# Fitting a helical minibinder to ribosomal protein bL21

This site poses a problem of mixed chemistry. On large ribosomal subunit protein bL21 from Planctomycetota, strands and loops present hydrophobic side chains alongside charged and polar groups. Covering a greasy surface is generally favorable, but stripping water from a polar group costs energy unless it finds a new partner.

The target sequence: MYAIFEDSGSQLKAEVGAVLTVDLRALPTGAKTVTFDRVLMVGGESGLKIGTPYVSGAVVTADVLEAEFKDRKVEMIKYKRRKGSRTKQGHRQRYMKVKVSAIQG

The starting binder, a helical design of 93 residues: DDEEDKEEIEELIFELVGLVRKIYSLAAELKNTKDKKVRKKLKRKIRKNIKKLLKAFRKFLKLIKKNKYKDKFTIELVKNFRKIIARLEKIFQ

All structures and binding effects here are computed, and only experiments could confirm them. Each round mutates the working design, meaning the best so far, and is judged against it.

## Round 1: F14W

F14W is predicted to be damaging. In binder helix 1, F14 rests against target I4 and Q11. With tryptophan, no reliable binding pose emerges, perhaps because the larger ring does not fit. F14 stays.

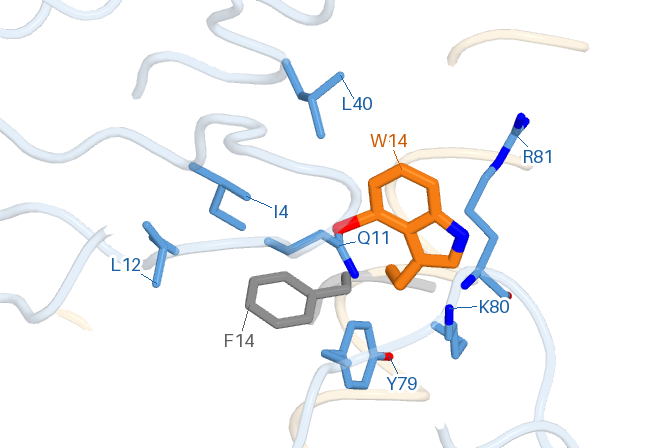
F14W near target I4, Q11, L12 and L40, with the old side chain gray, the new one orange and target residues blue. Only one of the repeated predictions is pictured each time, with dashes for its possible hydrogen bonds; the text counts only contacts that most of the models share.

## Round 2: F14S

F14S is also predicted to be damaging and is dropped. Serine is small and polar, so it probably cannot cover target I4 and Q11 as the phenyl ring does, and the binder's placement becomes uncertain.

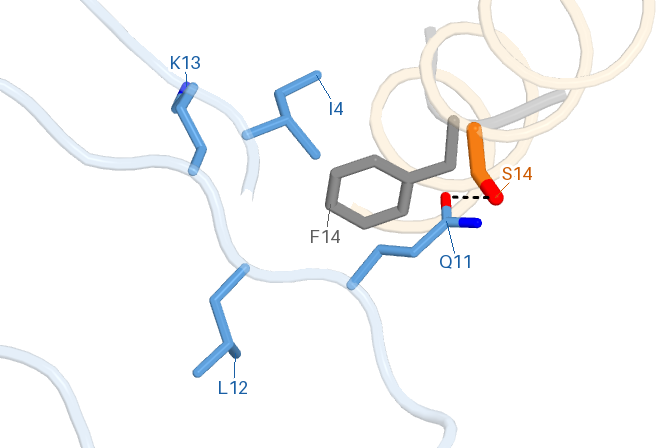
F14S beside target I4, Q11, L12 and K13.

## Round 3: Y24F

Y24F is predicted to be advantageous and enters the working design. The helix 1 tyrosine lies against target I50 and T52, while phenylalanine keeps only I50. Losing the hydroxyl may suit that hydrophobic neighbor.

Helix 3 adjusts too, which could contribute. Binder N80 gains hydrogen bonds to target Y2 and the G44 backbone, and binder I84 replaces F81 against target L48.

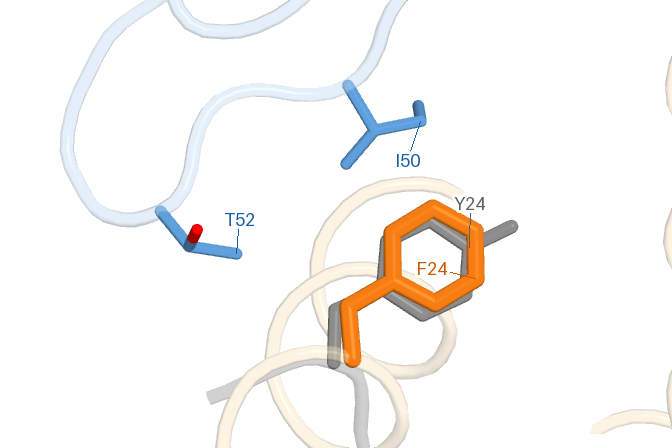
Y24F beside target I50 and T52.

## Round 4: F57Y and N80Q

Together, F57Y and N80Q are predicted to be advantageous, and both are kept. Position 57, in helix 2, has no lasting target contact with either ring. The longer amide at 80 gives up bonds to target Y2 and G44 and contact with G47, but stays against L48 and hydrogen-bonds to its backbone.

The pose shifts as well. Binder I13 reaches target M41, and binder F14 adds contact with target K13 and a backbone hydrogen bond to Q11. Binder V20 and R21 ease off target I50, and R21 loses its bond to the target G51 backbone. N80Q is the mutation at the interface, but its effect is not isolated.

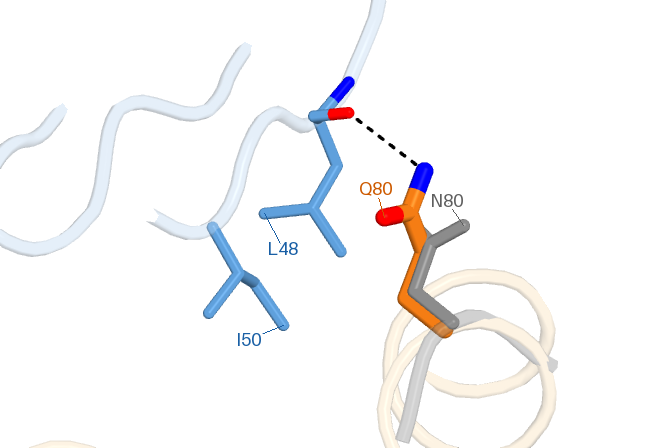
N80Q near target L48 and I50, with the old binder laid onto the new pose.

## Round 5: V20T and F73A

The prediction for V20T with F73A is advantageous, so both carry forward. In helix 1, valine only grazes target G51 and T52, and threonine grazes these and I50. In helix 3, alanine abandons the ring's contacts with target Y2, G43 and L48. The contacts do not explain the gain.

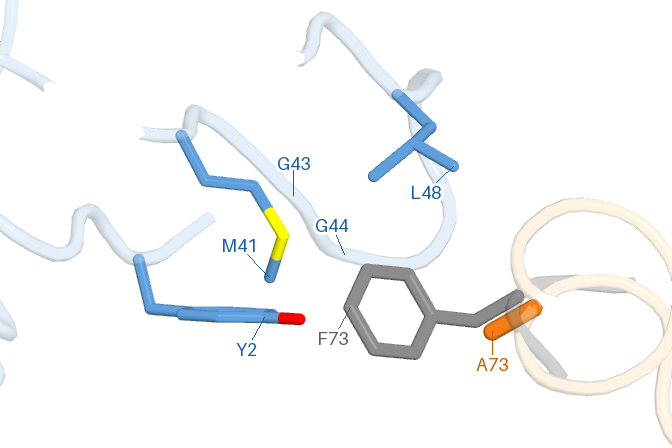
F73A near target Y2, M41, G43, G44 and L48.

## Round 6: I9A and F14W

Combining I9A with F14W is predicted to be severely damaging. Binder I9, in helix 1, makes no steady target contact, whereas F14 now nestles among target I4, Q11, L12 and K13. The variant has no dependable pose and is discarded, with tryptophan the likelier cause.

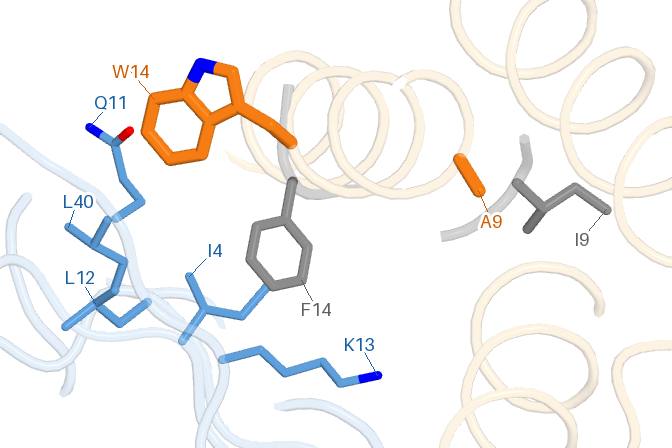
F14W and I9A, with target I4, Q11, L12, K13 and L40.

## Round 7: F14W

Alone, F14W is predicted to be severely damaging, again leaving no convincing pose, so the previous loss does not require I9A. Taken with the serine result, this suggests that the surface around target I4 and Q11 suits a phenyl-sized group.

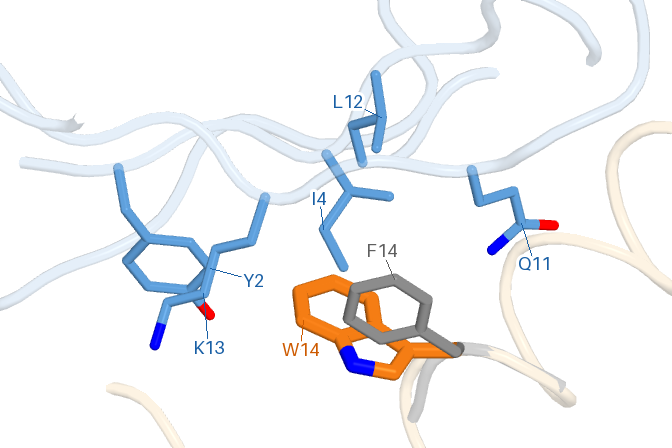
F14W laid onto the earlier pose, near target Y2, I4, Q11, L12 and K13.

## Round 8: I23A

I23A is predicted to be damaging and is not kept. Neither side chain at this helix 1 position steadily touches the target, so contacts offer no explanation. Isoleucine may support the binder's own fold.

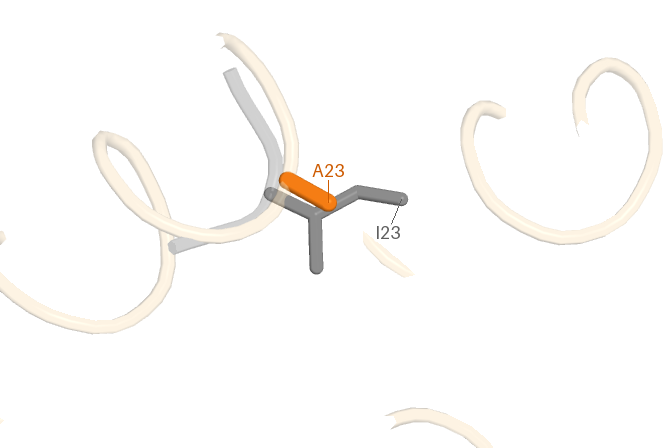
I23A, with no target residue close enough to draw.

## Round 9: V17Q and F24L

V17Q plus F24L is predicted to be highly damaging. In helix 1, V17 sits on target I4, L40 and M41, and F24 now covers target T52 and P53. The rejected variant cannot be placed reliably. A polar amide on a greasy patch could be responsible, as could the missing ring.

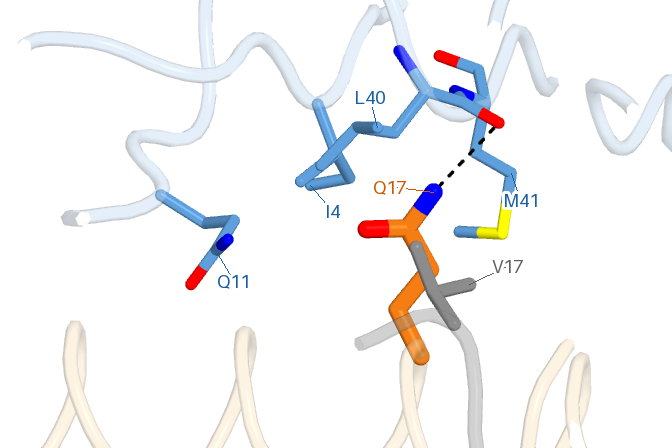
V17Q near target I4, Q11, L40 and M41.

## Round 10: S25I

S25I is predicted to be tolerated, with essentially no change. The helix 1 serine merely brushes target P53, while isoleucine settles against it and binder R21 gains a hydrogen bond to target Y54. Added contacts need not bring a net benefit, and the working design retains serine.

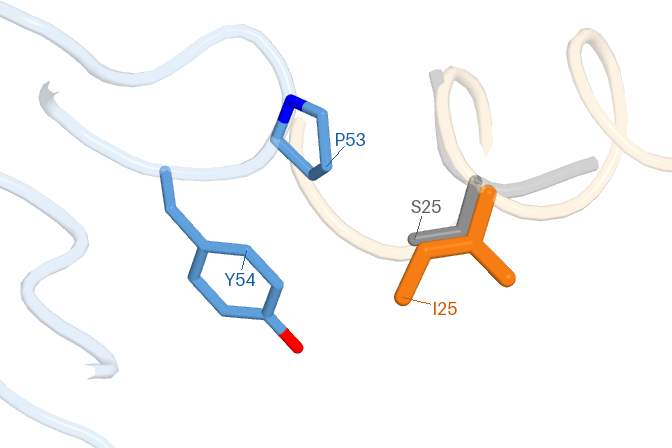
S25I beside target P53 and Y54.

## Round 11: F81I and R87A

F81I with R87A is predicted to be severely damaging. In helix 3, F81 leans on target I50, while R87 hardly reaches target T52. No clear pose survives, possibly because the aromatic packing is lost, though the effects cannot be separated. Neither mutation is kept.

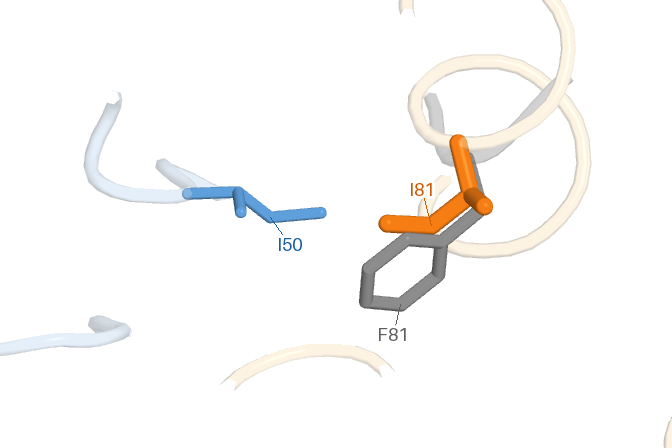
F81I laid onto the earlier pose, beside target I50.

## Round 12: E10K and R21F

The pair E10K and R21F is predicted to be highly damaging and is set aside. Helix 1 loses the salt bridges from binder E10 to target K13 and from binder R21 to target E6. The new lysine finds no steady partner, although phenylalanine preserves arginine's packing against target L40, P53 and Y54.

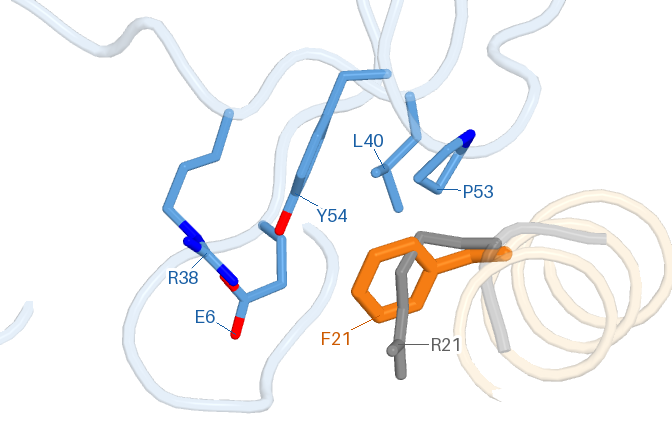
R21F among target E6, R38, L40, P53 and Y54.

## Round 13: R21F

By itself, R21F is still predicted to be highly damaging. Contact with target L40, P53 and Y54 persists, but the salt bridge to E6 disappears. Arginine, which stays, apparently does two jobs: its hydrocarbon stem packs while its charged tip pairs with the carboxylate.

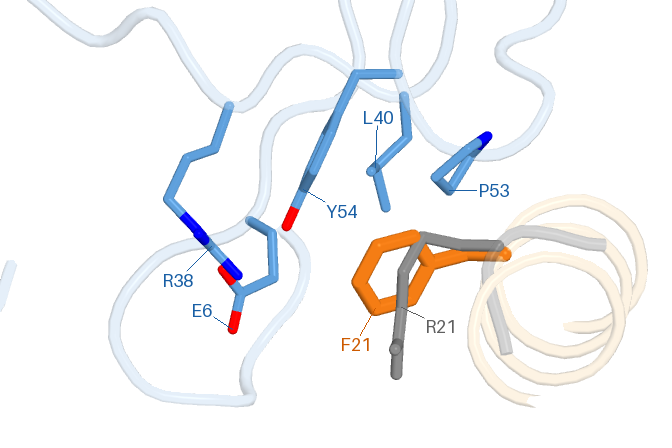
R21F with target E6, R38, L40, P53 and Y54.

## Round 14: G18P and F24Y

G18P with F24Y is predicted to be severely damaging and is dropped. Binder G18 lightly touches target Q11, and binder F24 covers target T52 and P53, but the variant has no trustworthy pose. Proline may distort helix 1, and tyrosine restores the hydroxyl removed in round 3.

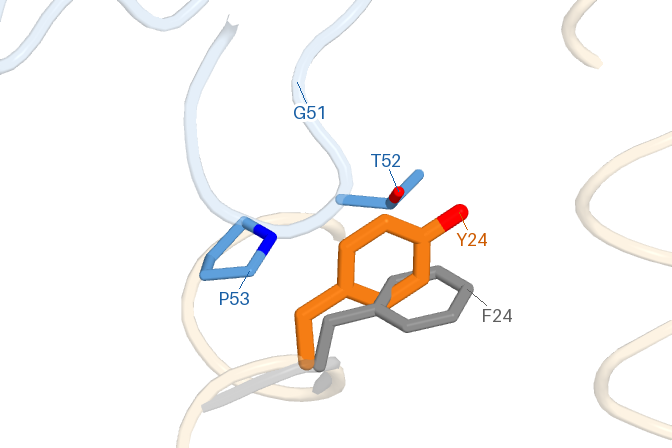
F24Y laid onto the earlier pose, near target G51, T52 and P53.

## Round 15: E76D and L77F

E76D and L77F are jointly predicted to be damaging, so neither is adopted. In helix 3, position 76 still touches target L48, and position 77 adds target I50 to M41 and L48. However, binder Q80 loses its packing against target L48, perhaps crowded out by the larger ring.

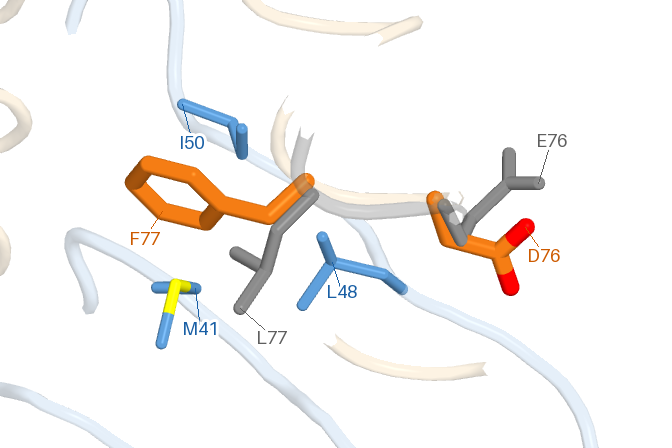
L77F and E76D near target M41, L48 and I50.

## Round 16: L77Y and Q80V

For L77Y with Q80V, the predicted effect is severely damaging. Both original side chains contact target L48, and binder L77 also meets target M41. The discarded variant lacks a settled pose. Tyrosine may be too bulky, or valine too short and poorly suited to a helix.

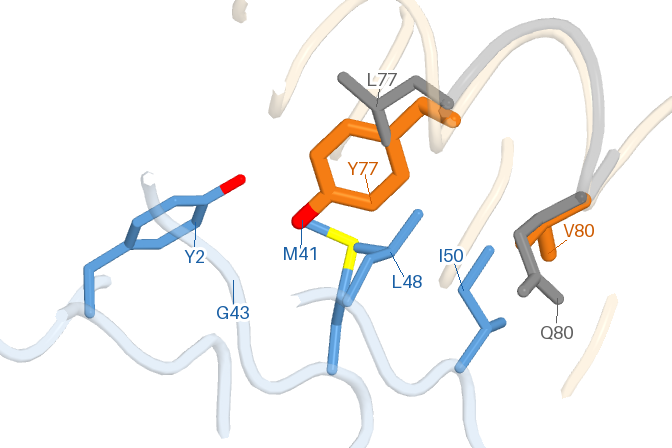
L77Y and Q80V laid onto the earlier pose, near target M41, L48 and I50.

## Round 17: F24Y and I84T

F24Y plus I84T is predicted to be highly damaging and is rejected. Each puts a hydroxyl on a nonpolar side chain, with binder position 24 facing target T52 and P53 and position 84 facing target I50. The cost of burying either might explain why the pose becomes uncertain.

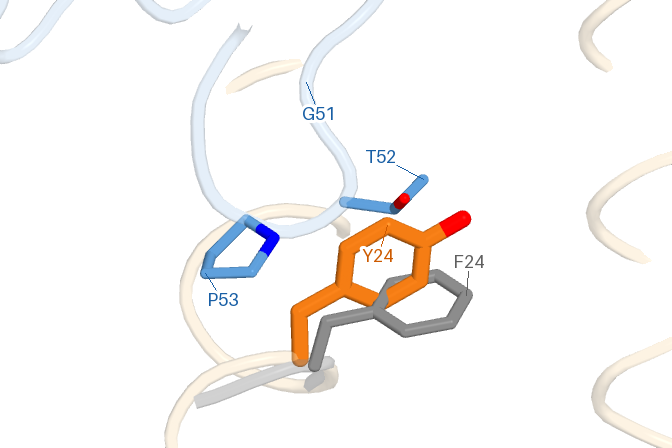
F24Y overlaid on the earlier pose, beside target G51, T52 and P53.

## Round 18: L77A and F81N

L77A with F81N is predicted to be severely damaging. Binder L77 covers target M41 and L48, and binder F81 covers target I50. Shrinking one and making the other polar probably removes too much hydrophobic surface, and no reliable pose remains. Both originals stay.

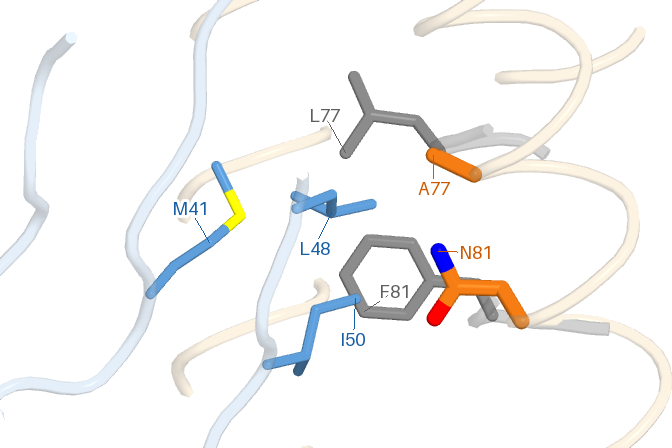
L77A and F81N laid onto the earlier pose, near target M41, L48 and I50.

## Round 19: A73S and K79R

A73S and K79R are predicted to be tolerated, with a roughly neutral effect. Neither helix 3 position holds a target contact before or after these conservative mutations, and the working design is unchanged.

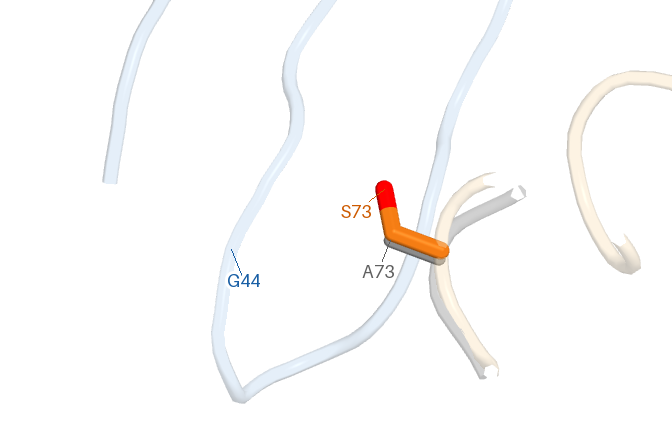
A73S near target G44.

## What this target wants from a binder

The best design comes from round 5. It carries V20T, Y24F, F57Y, F73A and N80Q, and is predicted to be far better than the start, with a confidently modelled interface.

Its sequence: DDEEDKEEIEELIFELVGLTRKIFSLAAELKNTKDKKVRKKLKRKIRKNIKKLLKAYRKFLKLIKKNKYKDKATIELVKQFRKIIARLEKIFQ

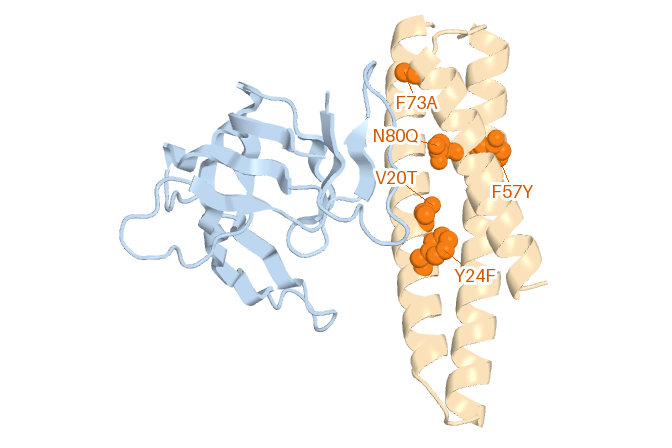
The final complex, with the target pale blue, the binder pale orange and side chains that differ from the start as orange spheres.

On binder helix 1, the predictions favor phenylalanine at 14 against target I4 and Q11 through K13, arginine at 21 paired with target E6, and phenylalanine at 24 over target T52 and P53. Single mutations support each choice. Less directly, they favor aliphatic residues at binder 13 and 17 against target M41, and glutamate at binder 10 opposite target K13.

On helix 3, the predictions favor hydrophobic L77, F81 and I84 across target M41, L48 and I50, with binder E76 and Q80 also resting on L48. That evidence comes from paired mutations, so individual contributions remain uncertain.

The predictions argue against resizing binder F14, removing the charge of R21, making the hydrophobic contacts polar, or putting proline in helix 1. They also favor keeping binder I23, even though it has no steady contact with the target.